Interviewer: How does a nanobody grip a mostly helical patch of alanines and phenylalanines, where charged side chains also need water or a partner? Our target is a KTSC domain-containing protein from an unclassified Mesorhizobium.

Target sequence: MPSTAIRNTHYDPSTKILSVWFVPSGARYDYEEVEPETYAAFRAAFSKGQFFNEFVRDRYRFQLVEEGRPRATGF

Starting nanobody: DVQLVESGGGLVQPGGSLRLSCAASGRVSDIKTMGWFRQAPGKEREFIGAILWSLGSAYYAVSEKGRFTISRDNSKNTLYLQMNSLRPEDTAVYYCAALVLSPDDTDGDPKEYWGQGTLVTVSS

Designer: Everything said here about structures and binding comes from computational prediction, not measurement. Initially, binder F37, F47, A50, A97 and L99 gather around target F46. CDR2 covers target F51 and F55, while CDR3 meets target R43 and A44.

Interviewer: What happens in the first trial, with the CDR3 substitutions L101D and G108Y?

Designer: L101 rests against target R43 and A44, and the G108 backbone hydrogen-bonds to that arginine. The pair is computed to be unfavorable, with no reliable binding geometry. Losing a nonpolar contact or glycine's flexibility could be responsible.

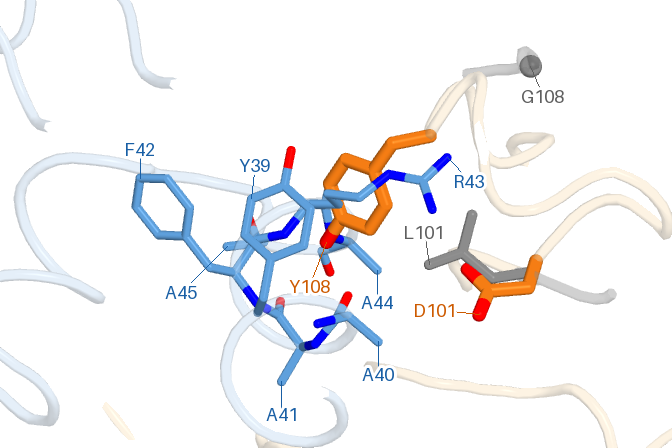
G108Y and L101D laid onto the earlier pose near target R43 and A44, with old side chains gray, new ones orange and target residues blue. These views use one predicted model apiece and draw its polar contacts as dashes; the discussion ignores those that don't recur across predictions.

Interviewer: What about L55I, L101I and G108D?

Designer: L55, in CDR2, has no stable partner, and the others start as before. The set is predicted to be neutral, so the starting design remains the template, our running best. I101 only grazes target A44, and D108 target R43. A new contact between binder Y59 and target A45 may compensate.

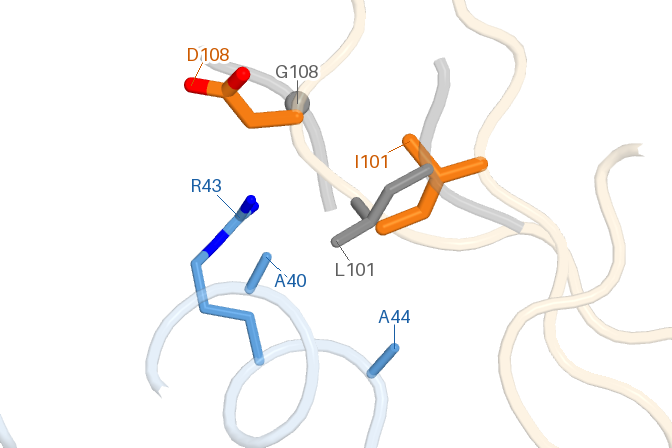
L101I and G108D beside target A40, R43 and A44.

Interviewer: And S57A with L99I?

Designer: S57, in CDR2, touches target F55, while L99, in CDR3, spans target A44, A45 and F46. The modelled interaction gets stronger, and both enter the template. A57 keeps its partner, although I99 loses target A45 and binder L101 loses target A44. Shedding a hydroxyl beside an aromatic ring may help, or isoleucine may fit better.

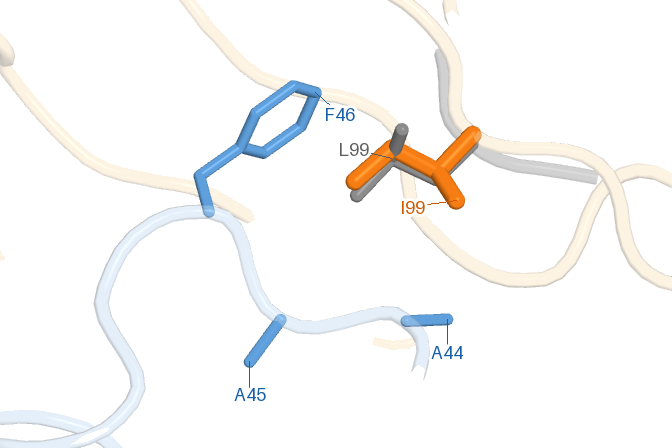
L99I with target A44, A45 and F46.

Interviewer: From there, how do A57F and L101Y fare?

Designer: A57 lies against target F55, and L101 against target A40 and R43. The pair is disfavored by the calculation, which cannot place the nanobody with confidence. One or both rings may be too bulky.

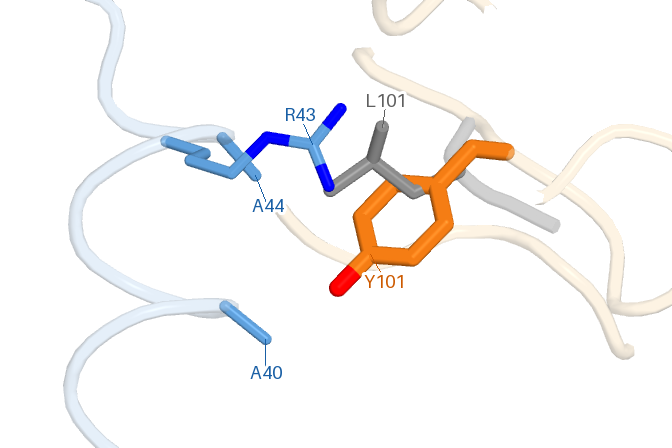
L101Y near target A40, R43 and A44.

Interviewer: What do D107N and P110W do in CDR3?

Designer: Both original residues just brush target R43. Replacing them is predicted to be deleterious. No dependable arrangement emerges, perhaps because the loop needs proline's rigidity or the arginine prefers a nearby negative charge.

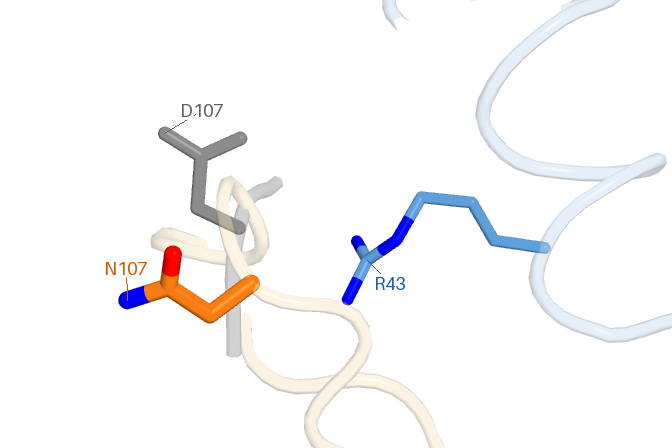
D107N laid onto the earlier pose beside target R43.

Interviewer: How about T33S, L52Y and S54A?

Designer: T33, in CDR1, hydrogen-bonds to the target's A44 backbone and touches its F46. In CDR2, L52 meets target A41, F51 and F55, while S54 has no lasting contact. The combination is predicted to be beneficial and becomes the template. Those contacts persist, and the binder's Y60 backbone gains a hydrogen bond to target Q50. Tyrosine plausibly covers the phenylalanines better, though its contribution is not isolated.

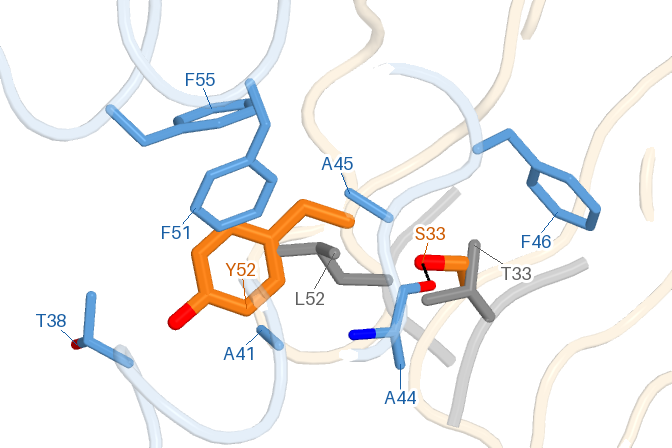
L52Y and T33S with target A41, A44, F46, F51 and F55.

Interviewer: What comes of W53F, G108D and P110L?

Designer: W53, in CDR2, has no regular partner. G108 bonds to target R43 through its backbone, and P110 skims the same residue. This trial is computed to be unfavorable. D108 loses the bond, and L110 stays peripheral. CDR2 gains contacts with target alanines, but binder K32, S33 and F47 lose contacts elsewhere, suggesting an unhelpful shift in seating.

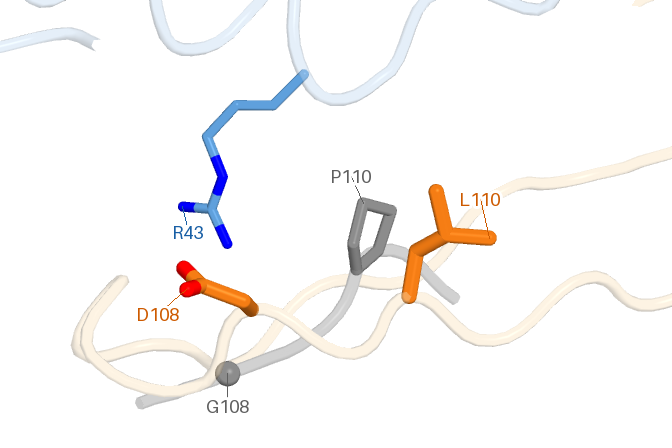
P110L and G108D near target R43.

Interviewer: And L55I, G56D and D104S?

Designer: None of the originals, in CDR2 or CDR3, consistently touches the target. The set is favored by the calculation and carried forward. I55 now reaches target E37, A41, F51 and F55, while D56 and S104 remain unengaged. Binder Y52 and A54 gain contacts as K32, S33 and F47 lose some. The new nonpolar coverage probably helps, but L55I makes no such contacts in its earlier trial, so it seems to depend on its neighbors.

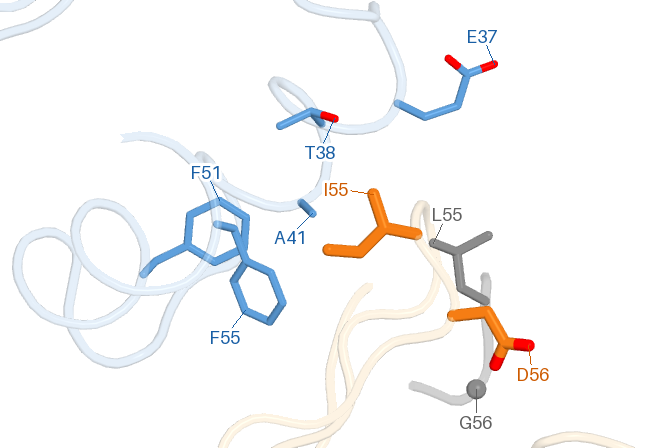
L55I and G56D near target E37, A41, F51 and F55, with the old binder laid onto the new pose.

Interviewer: What happens with D107P, G108D and P110L?

Designer: All three positions now only graze target R43. The change is predicted to be severely damaging. D108 forms a salt bridge and a backbone hydrogen bond with that arginine, and L110 meets target A44, but P107 and binder L101 lose the arginine. An exposed salt bridge may not repay the cost of shedding water and reshaping the loop.

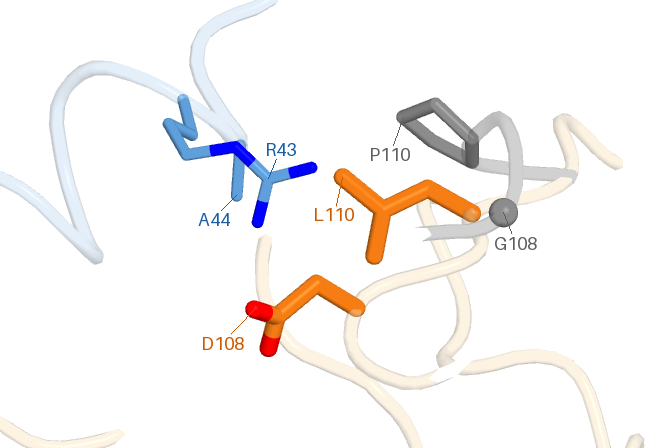
G108D and P110L by target R43 and A44, with the old binder laid onto the new pose.

Interviewer: What of D30S in CDR1, with P103D and K111E in CDR3?

Designer: None has a persistent target partner. The modelled interaction gets weaker. The replacements have no partners either, so contacts do not explain this result.

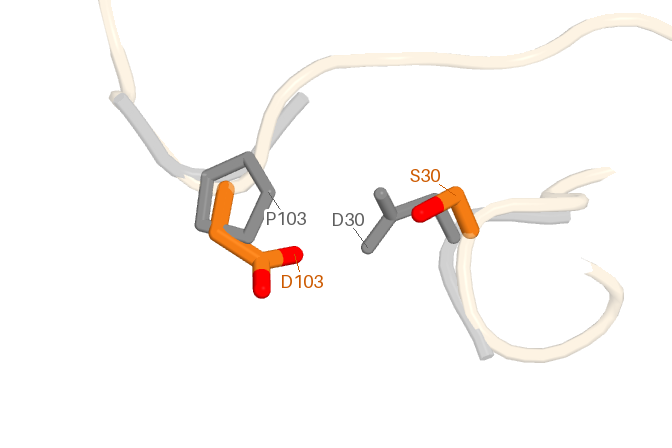
P103D and D30S, with no target residue close enough to draw.

Interviewer: How do A50K and T106Q turn out?

Designer: A50, in CDR2, sits against target F46, and the T106 backbone, in CDR3, hydrogen-bonds to target R43. The pair is computed to be highly unfavorable, and no convincing complex forms. A long, charged lysine probably crowds the space that receives the target's ring, although T106Q may contribute.

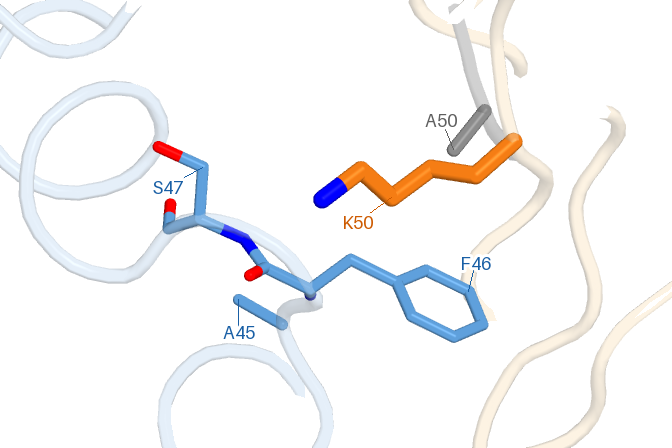
A50K beside target A45, F46 and S47.

Interviewer: And I99L with T106W?

Designer: I99 touches target A44 and F46, and T106 has that same backbone bond. This pair is strongly disfavored by the calculation. Yet L99 adds target A45 and W106 keeps the bond, so the contacts leave the loss unexplained.

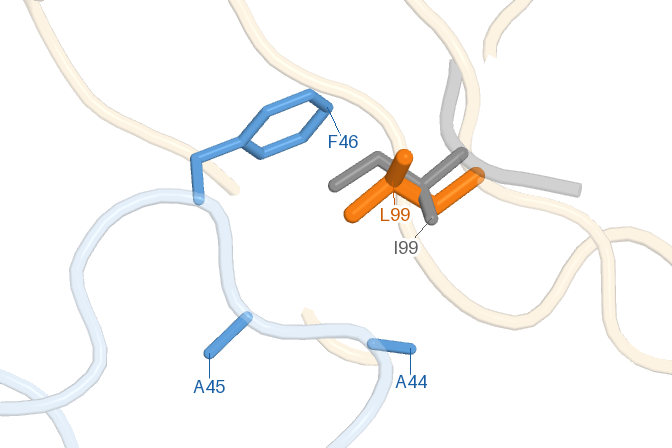
I99L with target A44, A45 and F46.

Interviewer: What follows from Y52G, Y59F and P110Q?

Designer: Y52 covers target A44, A45, F51 and F55. Y59, also in CDR2, lies along target Q50, E54 and F55, and P110 brushes target R43. The trio is predicted to be highly deleterious, leaving the nanobody's placement uncertain. Removing the Y52 ring plausibly empties a central part of the interface, but the other substitutions may share the blame.

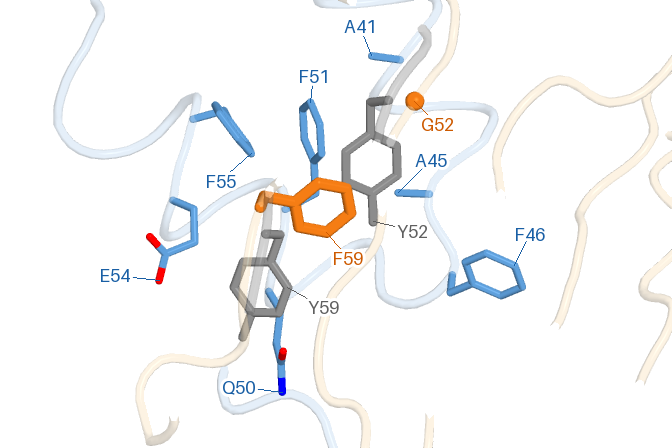
Y59F and Y52G near target A45, Q50, F51, E54 and F55.

Interviewer: What about S33P, Y59M and L101E?

Designer: S33 hydrogen-bonds to the target's A44 backbone, Y59 sits as just described, and L101 leans on target R43. The modelled interaction gets much weaker. P33 loses the hydrogen bond, which proline cannot donate, while M59 keeps tyrosine's partners. E101 gains a salt bridge to target R43, and binder Y52 a hydrogen bond to the target's F46 backbone. Losing the serine bond or the aromatic ring may outweigh those gains.

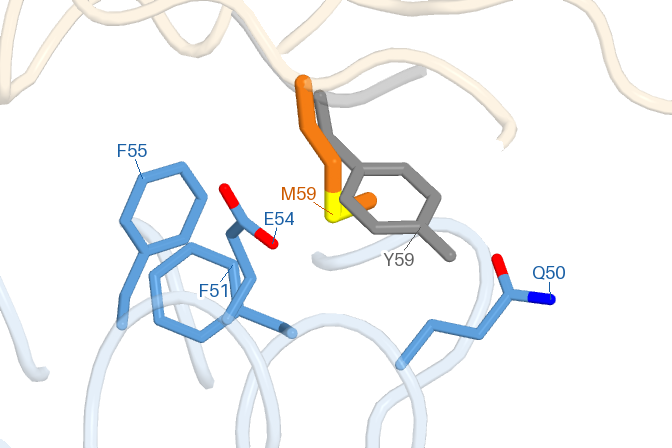
Y59M with target Q50, F51, E54 and F55.

Interviewer: How does I55A with Y59H compare?

Designer: I55 contacts target E37, A41, F51 and F55, sharing the last with Y59. The pair is predicted to be very damaging. A55 retains only target F55, and H59 hydrogen-bonds to target E54 but loses target Q50. Binder A54 and A57 also lose contacts. A new polar bond apparently cannot replace that much nonpolar coverage.

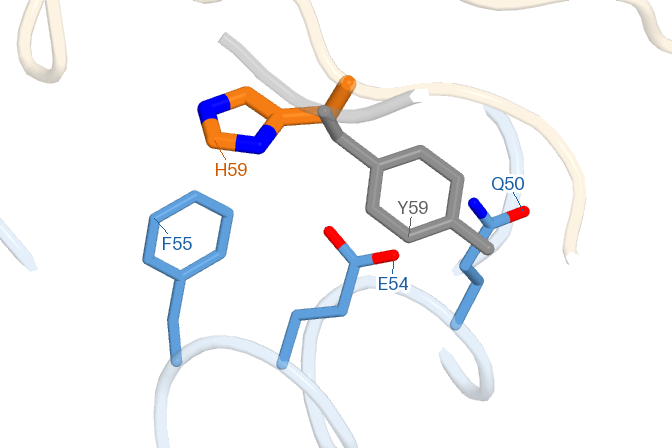
Y59H beside target Q50, E54 and F55.

Interviewer: And A58T with G108D?

Designer: A58, in CDR2, lightly touches target F55, and G108 grazes target R43. The pair is predicted to be advantageous and joins the template. T58 remains marginal and D108 has no stable partner, so the contacts offer no clear reason.

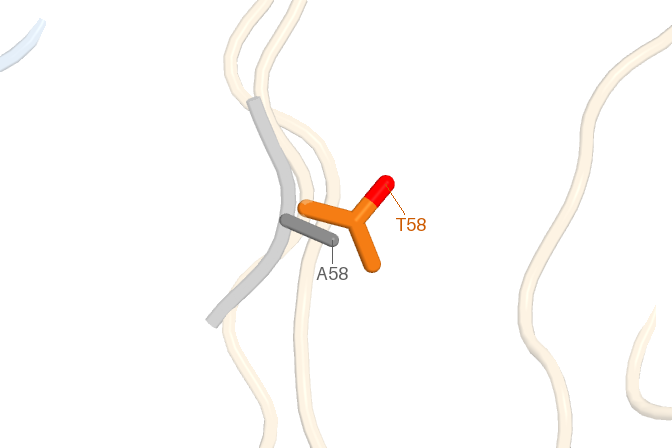
A58T, with no target residue near enough to draw.

Interviewer: Which design comes out best overall?

Designer: That last template, carrying T33S, L52Y, S54A, L55I, G56D, S57A, A58T, L99I, D104S and G108D. It is computed to be far more favorable than the start, with moderate confidence in its predicted interface.

Final sequence: DVQLVESGGGLVQPGGSLRLSCAASGRVSDIKSMGWFRQAPGKEREFIGAIYWAIDATYYAVSEKGRFTISRDNSKNTLYLQMNSLRPEDTAVYYCAAIVLSPSDTDDDPKEYWGQGTLVTVSS

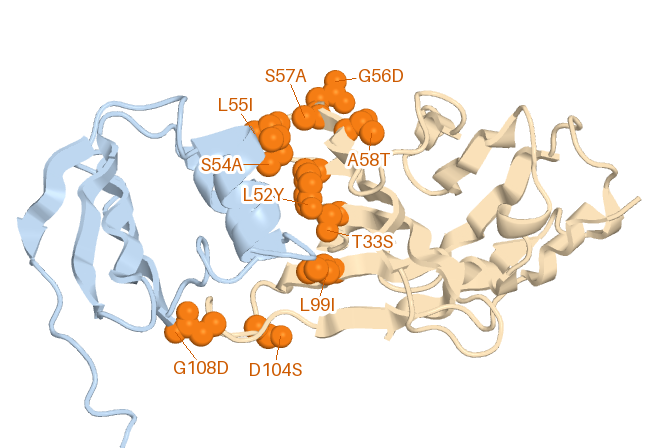
The whole final complex, target pale blue and binder pale orange, with side chains that differ from the start as orange spheres.

Interviewer: So what does this target want from a binder?

Designer: The predictions favor a nonpolar pocket for target F46, built from binder F37, F47 and I99 with small A50 and A97. Over target F51 and F55, they favor binder Y52 and I55, flanked by small A54 and A57 and aromatic Y59. Binder S33 supplies a hydrogen bond to the target's A44 backbone, and an aliphatic residue at binder position 101 suits the edge near target R43.

They disfavor designs that put charge or bulk at binder positions 50 and 57, shrink 52 or 55, or replace Y59 or P110, although substitutions come in groups, so each assignment is an inference. New salt bridges to target R43 do not rescue their designs. Above all, the predictions favor close nonpolar coverage of the target's alanines and phenylalanines.